The target is a DUF2922 domain-containing protein from Bacillaceae: MVKYKVTYHFNKDLTATRIIEAESKEDAMIAAKAEKVVRFEERGVLYEFNIEDVKMITVSEFAKVKAVKSIY

The starting binder is a nanobody, numbered sequentially along its chain: QVQLVESGGGSVQAGGSLRLSCAASGSISSFKIVGWFRQAPGKEREGVAALFVETGIPYYANSVKGRFTVSLDNAKNTVYLQMNSLKPEDTALYYCAAPSKFNYLPRRESSYDYWGQGTQVTVSA

Here is the predicted structure of the unmutated complex.
């Protein structure tokens, strides 16, 4: 399993990013868009949005970063 | 509070088929996802399939793509795992599971909080 950085693009200045573990970029993309209402927490921020409002999804292999374990 | 019960396991020859069922004590539509996991002897438990309940979108491990199909019957409050073209390496204890939290990953075992007891699948050569 690989950690993928998944970015939801609403426009060039508005994005939301999460980590998805999958066997491939294709599998990460499936998981990224499988719900009508996407909801997750990242770095202490709770995100919620409709998948229909997303313009583009990008998936890249994630470098080892402590994004979920943010400092209080 | 929520109980999940698997059924439909058994013994079959290679090339055969089995259908597993996952019944929930509460409404299965209250879960965002239902996952299928398996554990072979001496191996770690692995996620093999999942169903995103609202959309009906399935998710499969590469090892089962094209052979396994996950589906939902809302009327019976049951998720199914149809296993076709079974191989000896599919021999395992099969579990269904569901998360209690929104921050889940489809194949990550630790994302799931509700687990069934498992149903054995044995595929002989």
């Amino acid at each position: 399993m690989v950690k993928y950085k998944v970015t939801y693009h609403f426009n060039k200045d508005l994005t939301a990013t999460r980590i998805i573990e999958a066997e491939s970029k294709e599998d990460a993309m499936i998981a990224a868009k499988a719900e009508k209402v996407v909801r997750f927490e990242e770095r202490g921020v709770l995100y919620e949005f409709n998948i229909e409002d997303v313009k583009m999804i990008t998936v890249s292999e994630f470098a080892k970063v402590k994004a979920v374990k943010s400092i209080y | 509070q929520v109980q999940l019960v698997e059924s439909g396991g058994g013994s079959v020859q290679a090339g055969g088929s089995l259908r597993l069922s996952c019944a929930a004590s509460g409404s299965i539509s209250s879960f965002k996802i239902v996952g299928w996991f398996r554990q072979a002897p001496g191996k770690e438990r692995e996620g093999v399939a999942a169903l995103f309940v609202e959309t009906g979108i399935p998710y499969y491990a590469n090892s089962v793509k094209g052979r396994f199909t996950v589906s939902l019957d809302n009327a019976k409050n049951t998720v199914y795992l149809q296993m076709n073209s079974l191989k000896p390496e599919d021999t395992a204890l099969y579990y269904c599971a569901a998360p209690s939290k929104f921050n889940y990953l489809p194949r990550r075992e630790s994302s799931y909080d509700y687990w069934g007891q498992g149903t054995q699948v044995t595929v002989s050569a």

The site centres on a target helix bearing D27, I30 and A31. On one side lies the loop A34 to K36, and on the other the strand residues I20 and E21, followed by E23. Initially, the binder's CDR2 covers the helix and loop, while CDR3 arginines pair with target E21 and E23. All structures here are predicted, and every effect comes from comparing modelled interfaces, not from measurement.

The first mutant, F52M, replaces a CDR2 ring lying against target A34 and E35. It is a poorer predicted binder, and the starting design remains the running best. The model cannot place the mutant reliably, perhaps because flexible methionine supports the loop less well than a rigid ring.

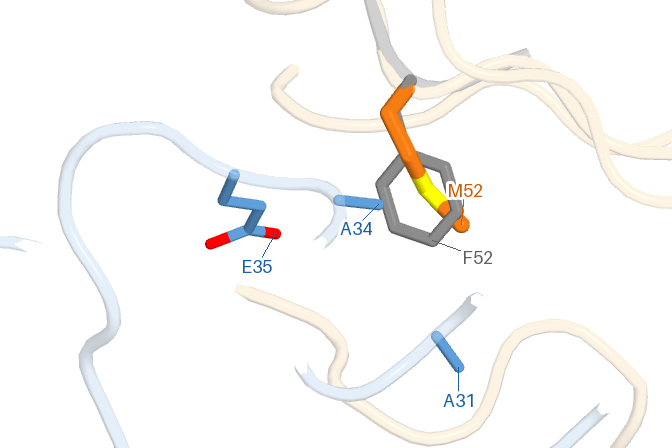
F52M beside target A31, A34 and E35, with the old side chain gray, the new one orange and target residues blue. Only one of the repeated predictions is pictured each time, with dashes for its possible hydrogen bonds; a bond that most other predictions lack is treated as absent in the text.

Y59V/N103V/R108L alters a CDR2 tyrosine resting on target D27, I30 and A31, a CDR3 asparagine grazing F40 and E41, and the arginine paired with E21. Predicted binding is reduced, and no dependable pose emerges. Either the smaller side chain at 59 or the missing charge at 108 could be responsible.

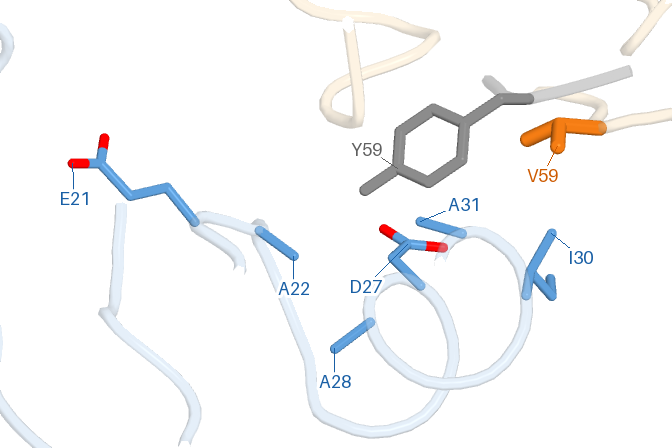
Y59V near target D27, I30 and A31.

In I57V/P58K/P106F/E109P, the old I57 touches target A34, P58 and P106 only brush I30 and A31 respectively, and E109 has no steady partner. The modelled interface improves, making this the running best. The pose shifts: V57 meets target I30 and K33, F106 covers D27 and I30, and K58 and P109 make no lasting contact. Binder E54 and T55 gain hydrogen bonds to the target backbone at K36 and K33. The new ring against the helix is a plausible contributor, though its share cannot be separated.

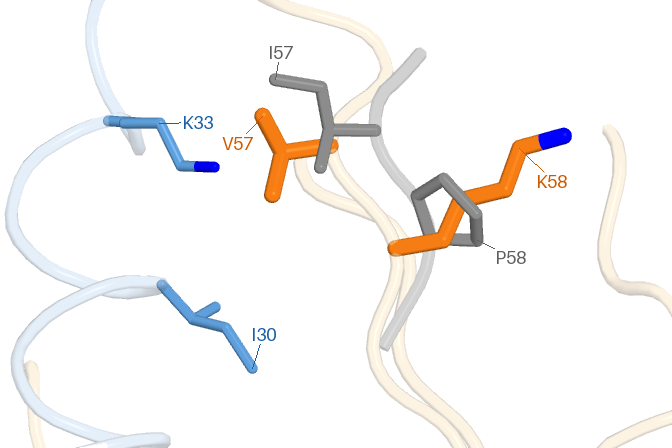
I57V/P58K with target I30 and K33, the old binder superimposed on the new pose.

Y59T/F102W/R108L changes residues that now contact target I30 (Y59), A34 and E35 (F102), and M1 and E23 (R108). It is expected to reduce affinity. The pose is uncertain, but leucine cannot keep the arginine's salt bridge to E23, which may explain part of the loss.

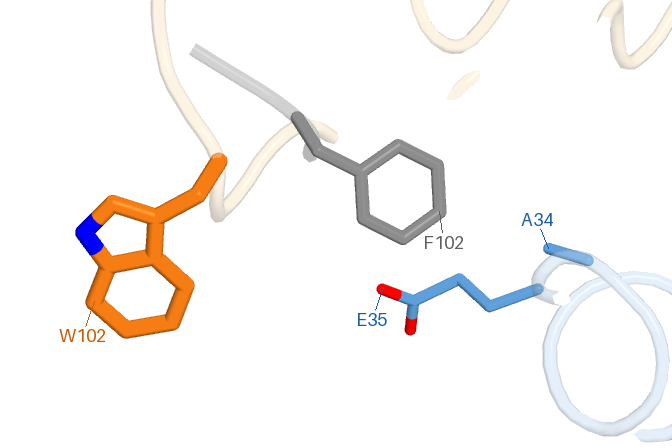
F102W near target A34 and E35.

Y59I/L105F/R108K revisits two of those positions and enlarges a CDR3 leucine lying against target M1 and A22. This mutant is a poorer predicted binder, with no reliable placement. Retaining a positive charge at 108 is therefore not enough to preserve the modelled interface in this combination.

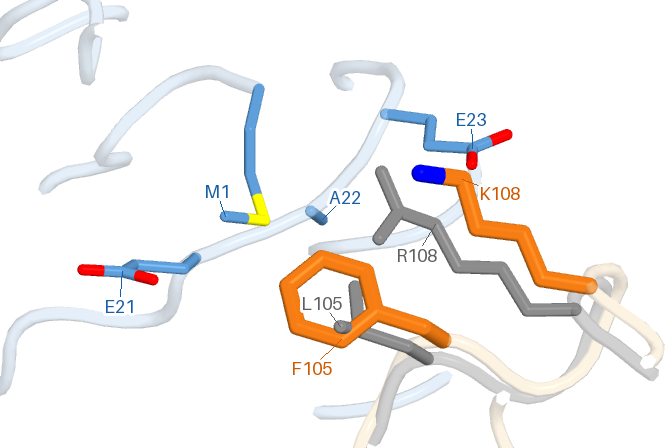
L105F/R108K near target M1, A22 and E23.

E54D shortens a CDR2 residue that hydrogen-bonds to the backbone of target K36. Predicted binding is essentially unchanged, and the running best stands. Aspartate keeps the bond and touches E35 and K36, suggesting that either acid serves.

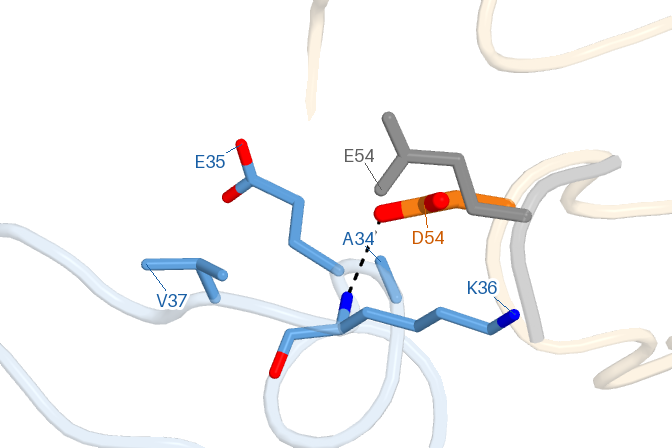
E54D beside target E35 and K36.

N103S exchanges a CDR3 residue that has no steady target contact. The modelled interface is about as good as before, and the substitution is not retained. Serine finds no partner either, although binder R108 loses touch with target M1.

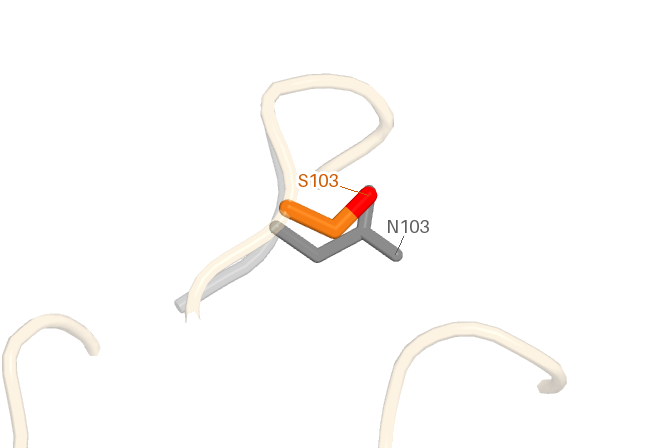
N103S, with no target residue close enough to be drawn.

T55E/F102K/F106D/R107N spans CDR2 and CDR3. T55 hydrogen-bonds to the backbone of target K33 and A34, F102 lies on A34 and E35, F106 covers D27 and I30, and R107 forms salt bridges with E23 and D27. The substitutions are expected to hurt greatly, and the pose becomes unreliable. Probably the costs accumulate: two rings and a positive charge disappear, while new acids arrive near an already acidic surface.

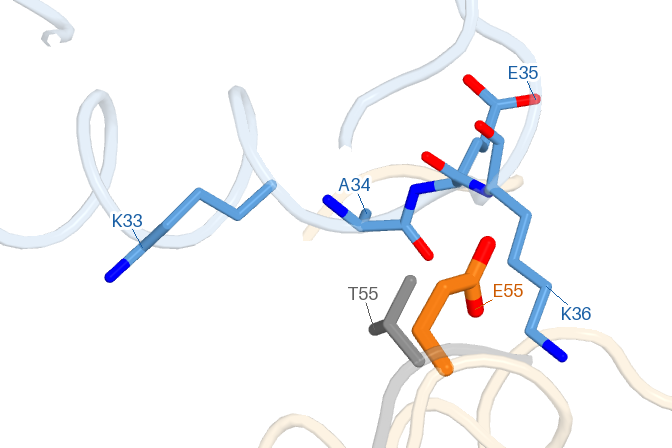
T55E near the target stretch K33 to K36.

T55V/Y59M/F106L removes the threonine's hydroxyl beside target K33 and A34, together with two rings that touch I30. Predicted binding is sharply reduced. The model finds no trustworthy pose, so the cause is unresolved, but flexible aliphatic chains may cover the helix less well than aromatic ones.

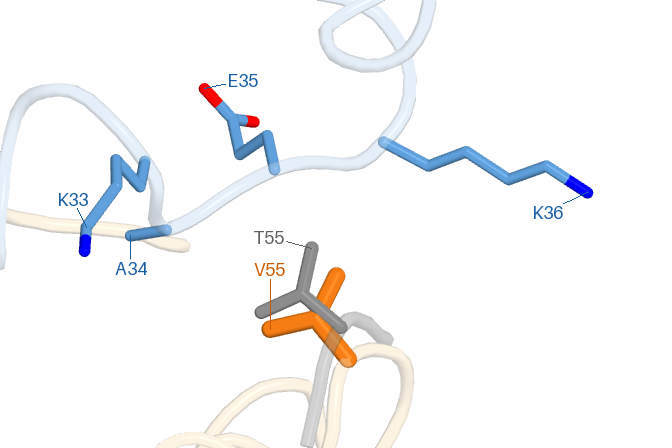
T55V near the target stretch K33 to K36.

T55H changes only the threonine nestled against target A34, E35 and K36. The modelled interface deteriorates, and the binder's position is uncertain. An imidazole ring may be the wrong shape for a place so near the target backbone.

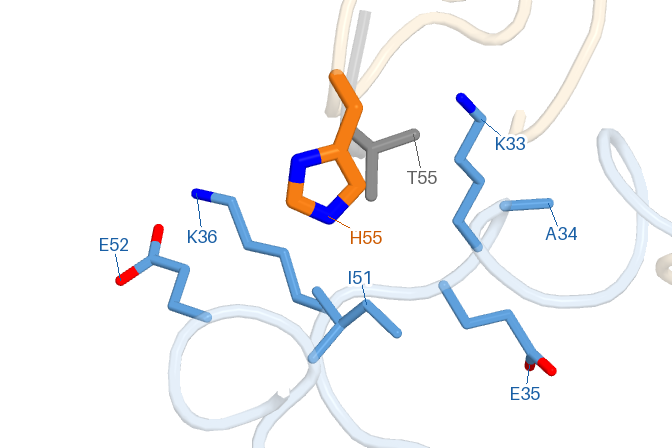
T55H near target K33 to K36, I51 and E52.

S100E adds a charge at a CDR3 position lacking steady target contact. It is expected to make little difference and is set aside. Glutamate also stays clear of the target, which probably explains the tolerance.

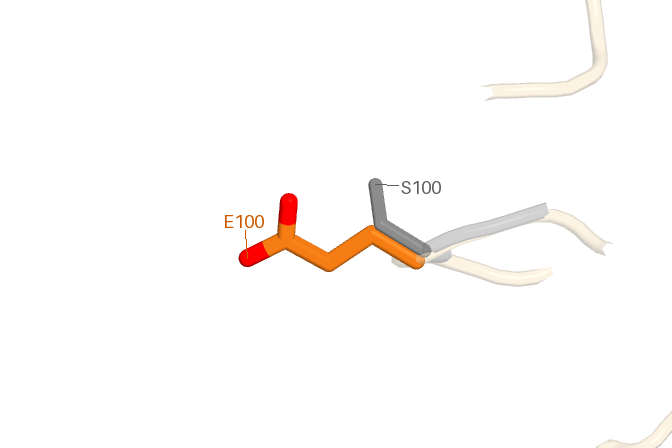
S100E, with no target residue near enough to show.

R107Y replaces the arginine bridging target E23 and D27. It is expected to reduce affinity, and yields no convincing pose. Tyrosine offers bulk and a hydroxyl but no charge, so this single substitution suggests that pairing with the acids matters.

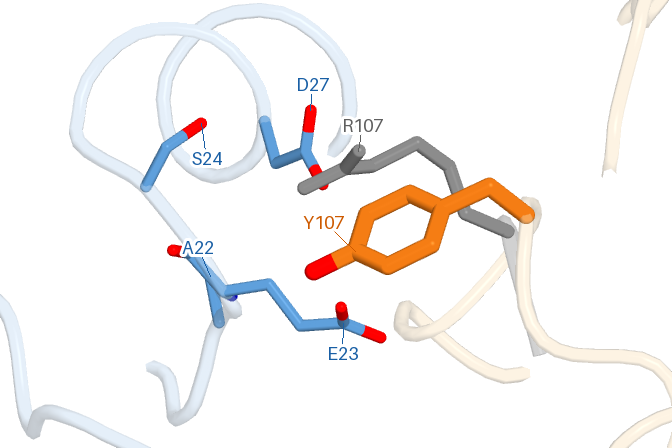
R107Y near target E23, S24 and D27.

T55I/G56L/N103S changes the threonine bonded to the backbone of target K33 and A34, plus two residues without steady contacts. The mutant is a much better predicted binder and becomes the running best. I55 gives up those hydrogen bonds and rests against A34 and K36, L56 has no stable partner, and S103 skims A31. Binder F52, E54 and V57 gain contact with target A31, K36 and A34 respectively, while Y104 loses its hydrogen bond to R18. Since N103S alone was neutral in the model, the CDR2 pair is the likelier cause, perhaps by settling that loop against the target.

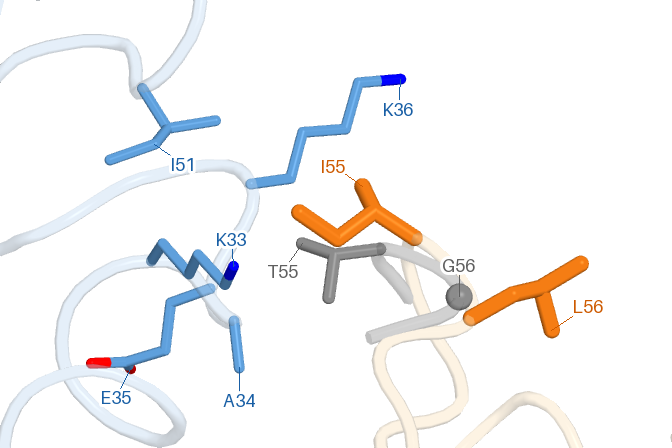
T55I/G56L near target K33 to K36 and I51.

Y104I/R107H/R108N alters both arginines paired with target E23, and a CDR3 tyrosine that hydrogen-bonds to target Y8 and sits among I20, A28, A31 and A32. The modelled interface deteriorates severely. No pose is dependable, but losing the salt bridges along with a well-surrounded ring would plausibly weaken much of the CDR3 contact.

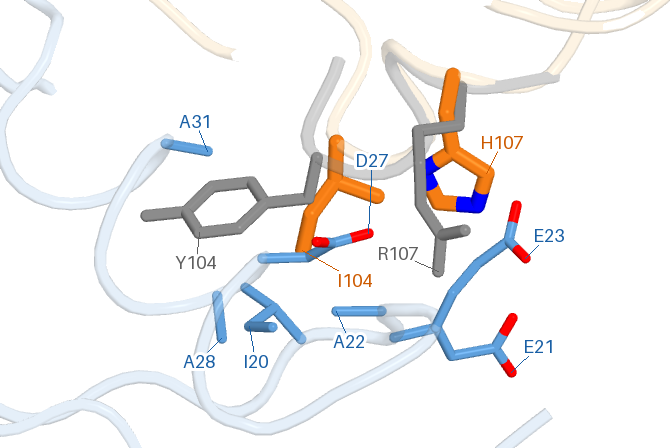
Y104I/R107H near target I20, E23, D27, A28 and A31.

P99A replaces a CDR3 proline with no steady target contact. It is expected to help and joins the running best. Alanine makes no contact either. Binder V57 gains target I30, while F102 loses A34 and Y104 loses its bond to Y8. These contacts do not explain the gain, which might come from a freer backbone.

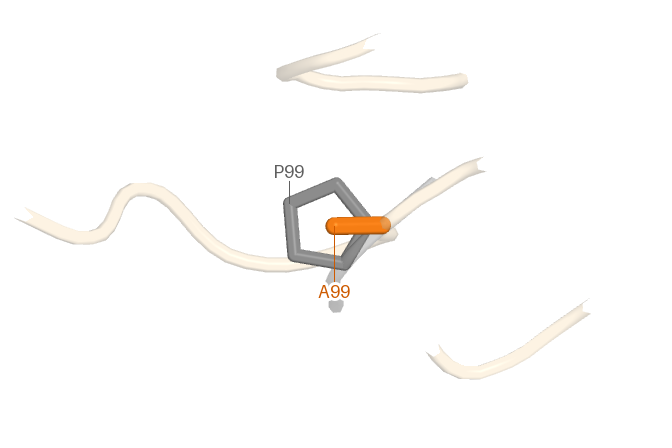
P99A, with no target residue within drawing range.

I55L/Y59I/F102I/R107G changes residues touching target A34 and K36 (I55), I30 (Y59), A31 and E35 (F102), and E23 and D27 (R107). It is a far poorer predicted binder, and cannot be placed with confidence. Removing the arginine probably contributes, as R107Y suggests, but the other substitutions may add to the cost.

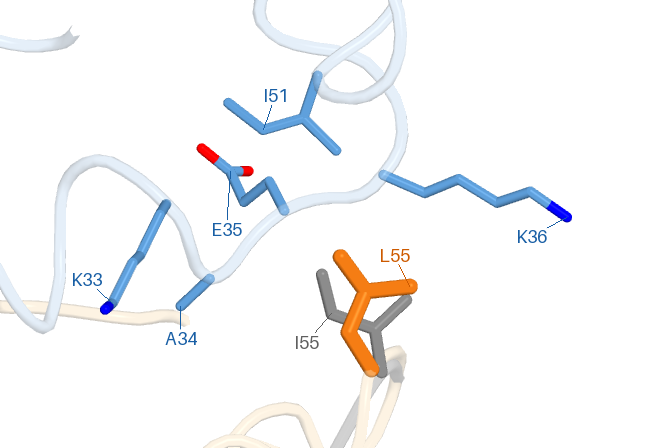
I55L near target K33 to K36 and I51.

Y104W enlarges the ring lying among target I20, A28, A31 and A32. It is expected to enhance affinity and is kept. Tryptophan preserves those contacts and also reaches V6 and R18. The broader indole probably fills this largely nonpolar hollow between helix and strands more completely.

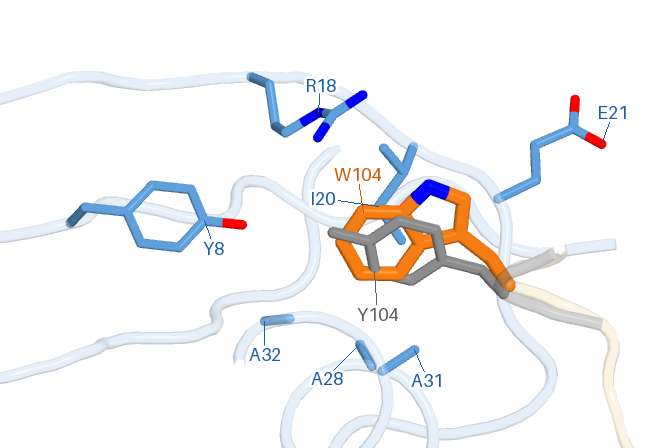
Y104W among target R18, I20, A28, A31 and A32.

The best design overall carries T55I/G56L/I57V/P58K/P99A/N103S/Y104W/P106F/E109P. It is a far better predicted binder than the start, and its interface is modelled with confidence: QVQLVESGGGSVQAGGSLRLSCAASGSISSFKIVGWFRQAPGKEREGVAALFVEILVKYYANSVKGRFTVSLDNAKNTVYLQMNSLKPEDTALYYCAAASKFSWLFRRPSSYDYWGQGTQVTVSA

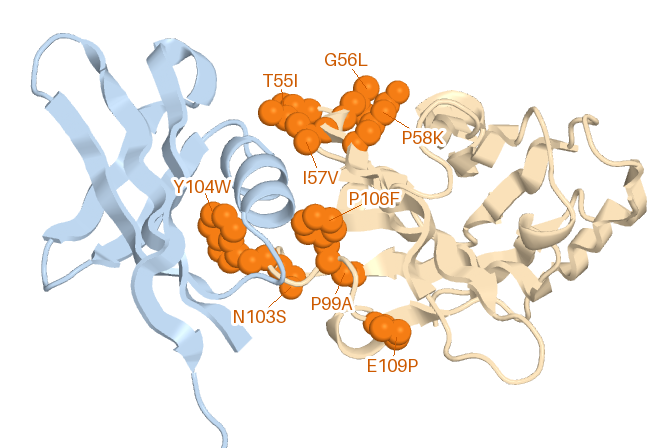
The whole final complex, with the target pale blue, the binder pale orange and side chains that differ from the start as orange spheres.

The predictions favor broad nonpolar coverage of this target's helix, with positive charge beside its acids. Binder position 104 prefers tryptophan to tyrosine in the hollow around target I20, A28, A31 and A32. Binder R107 pairs with target E23 and D27, and R108 with E23. The rings of binder F52, Y59, F102 and F106 cover the target from D27 to E35, with I55 and V57 alongside, L105 against M1 and A22, and an acid at 54 bonding to the K36 backbone. Alanine is preferred to proline at binder position 99, while 100 and 103 tolerate the polar changes tried.

The predictions argue against methionine at 52, histidine at 55 and loss of the charge at 107. Mutants replacing Y59, F102, L105, F106 or R108 also fare worse in the model, but always alongside other substitutions, so the individual importance of these residues is less certain.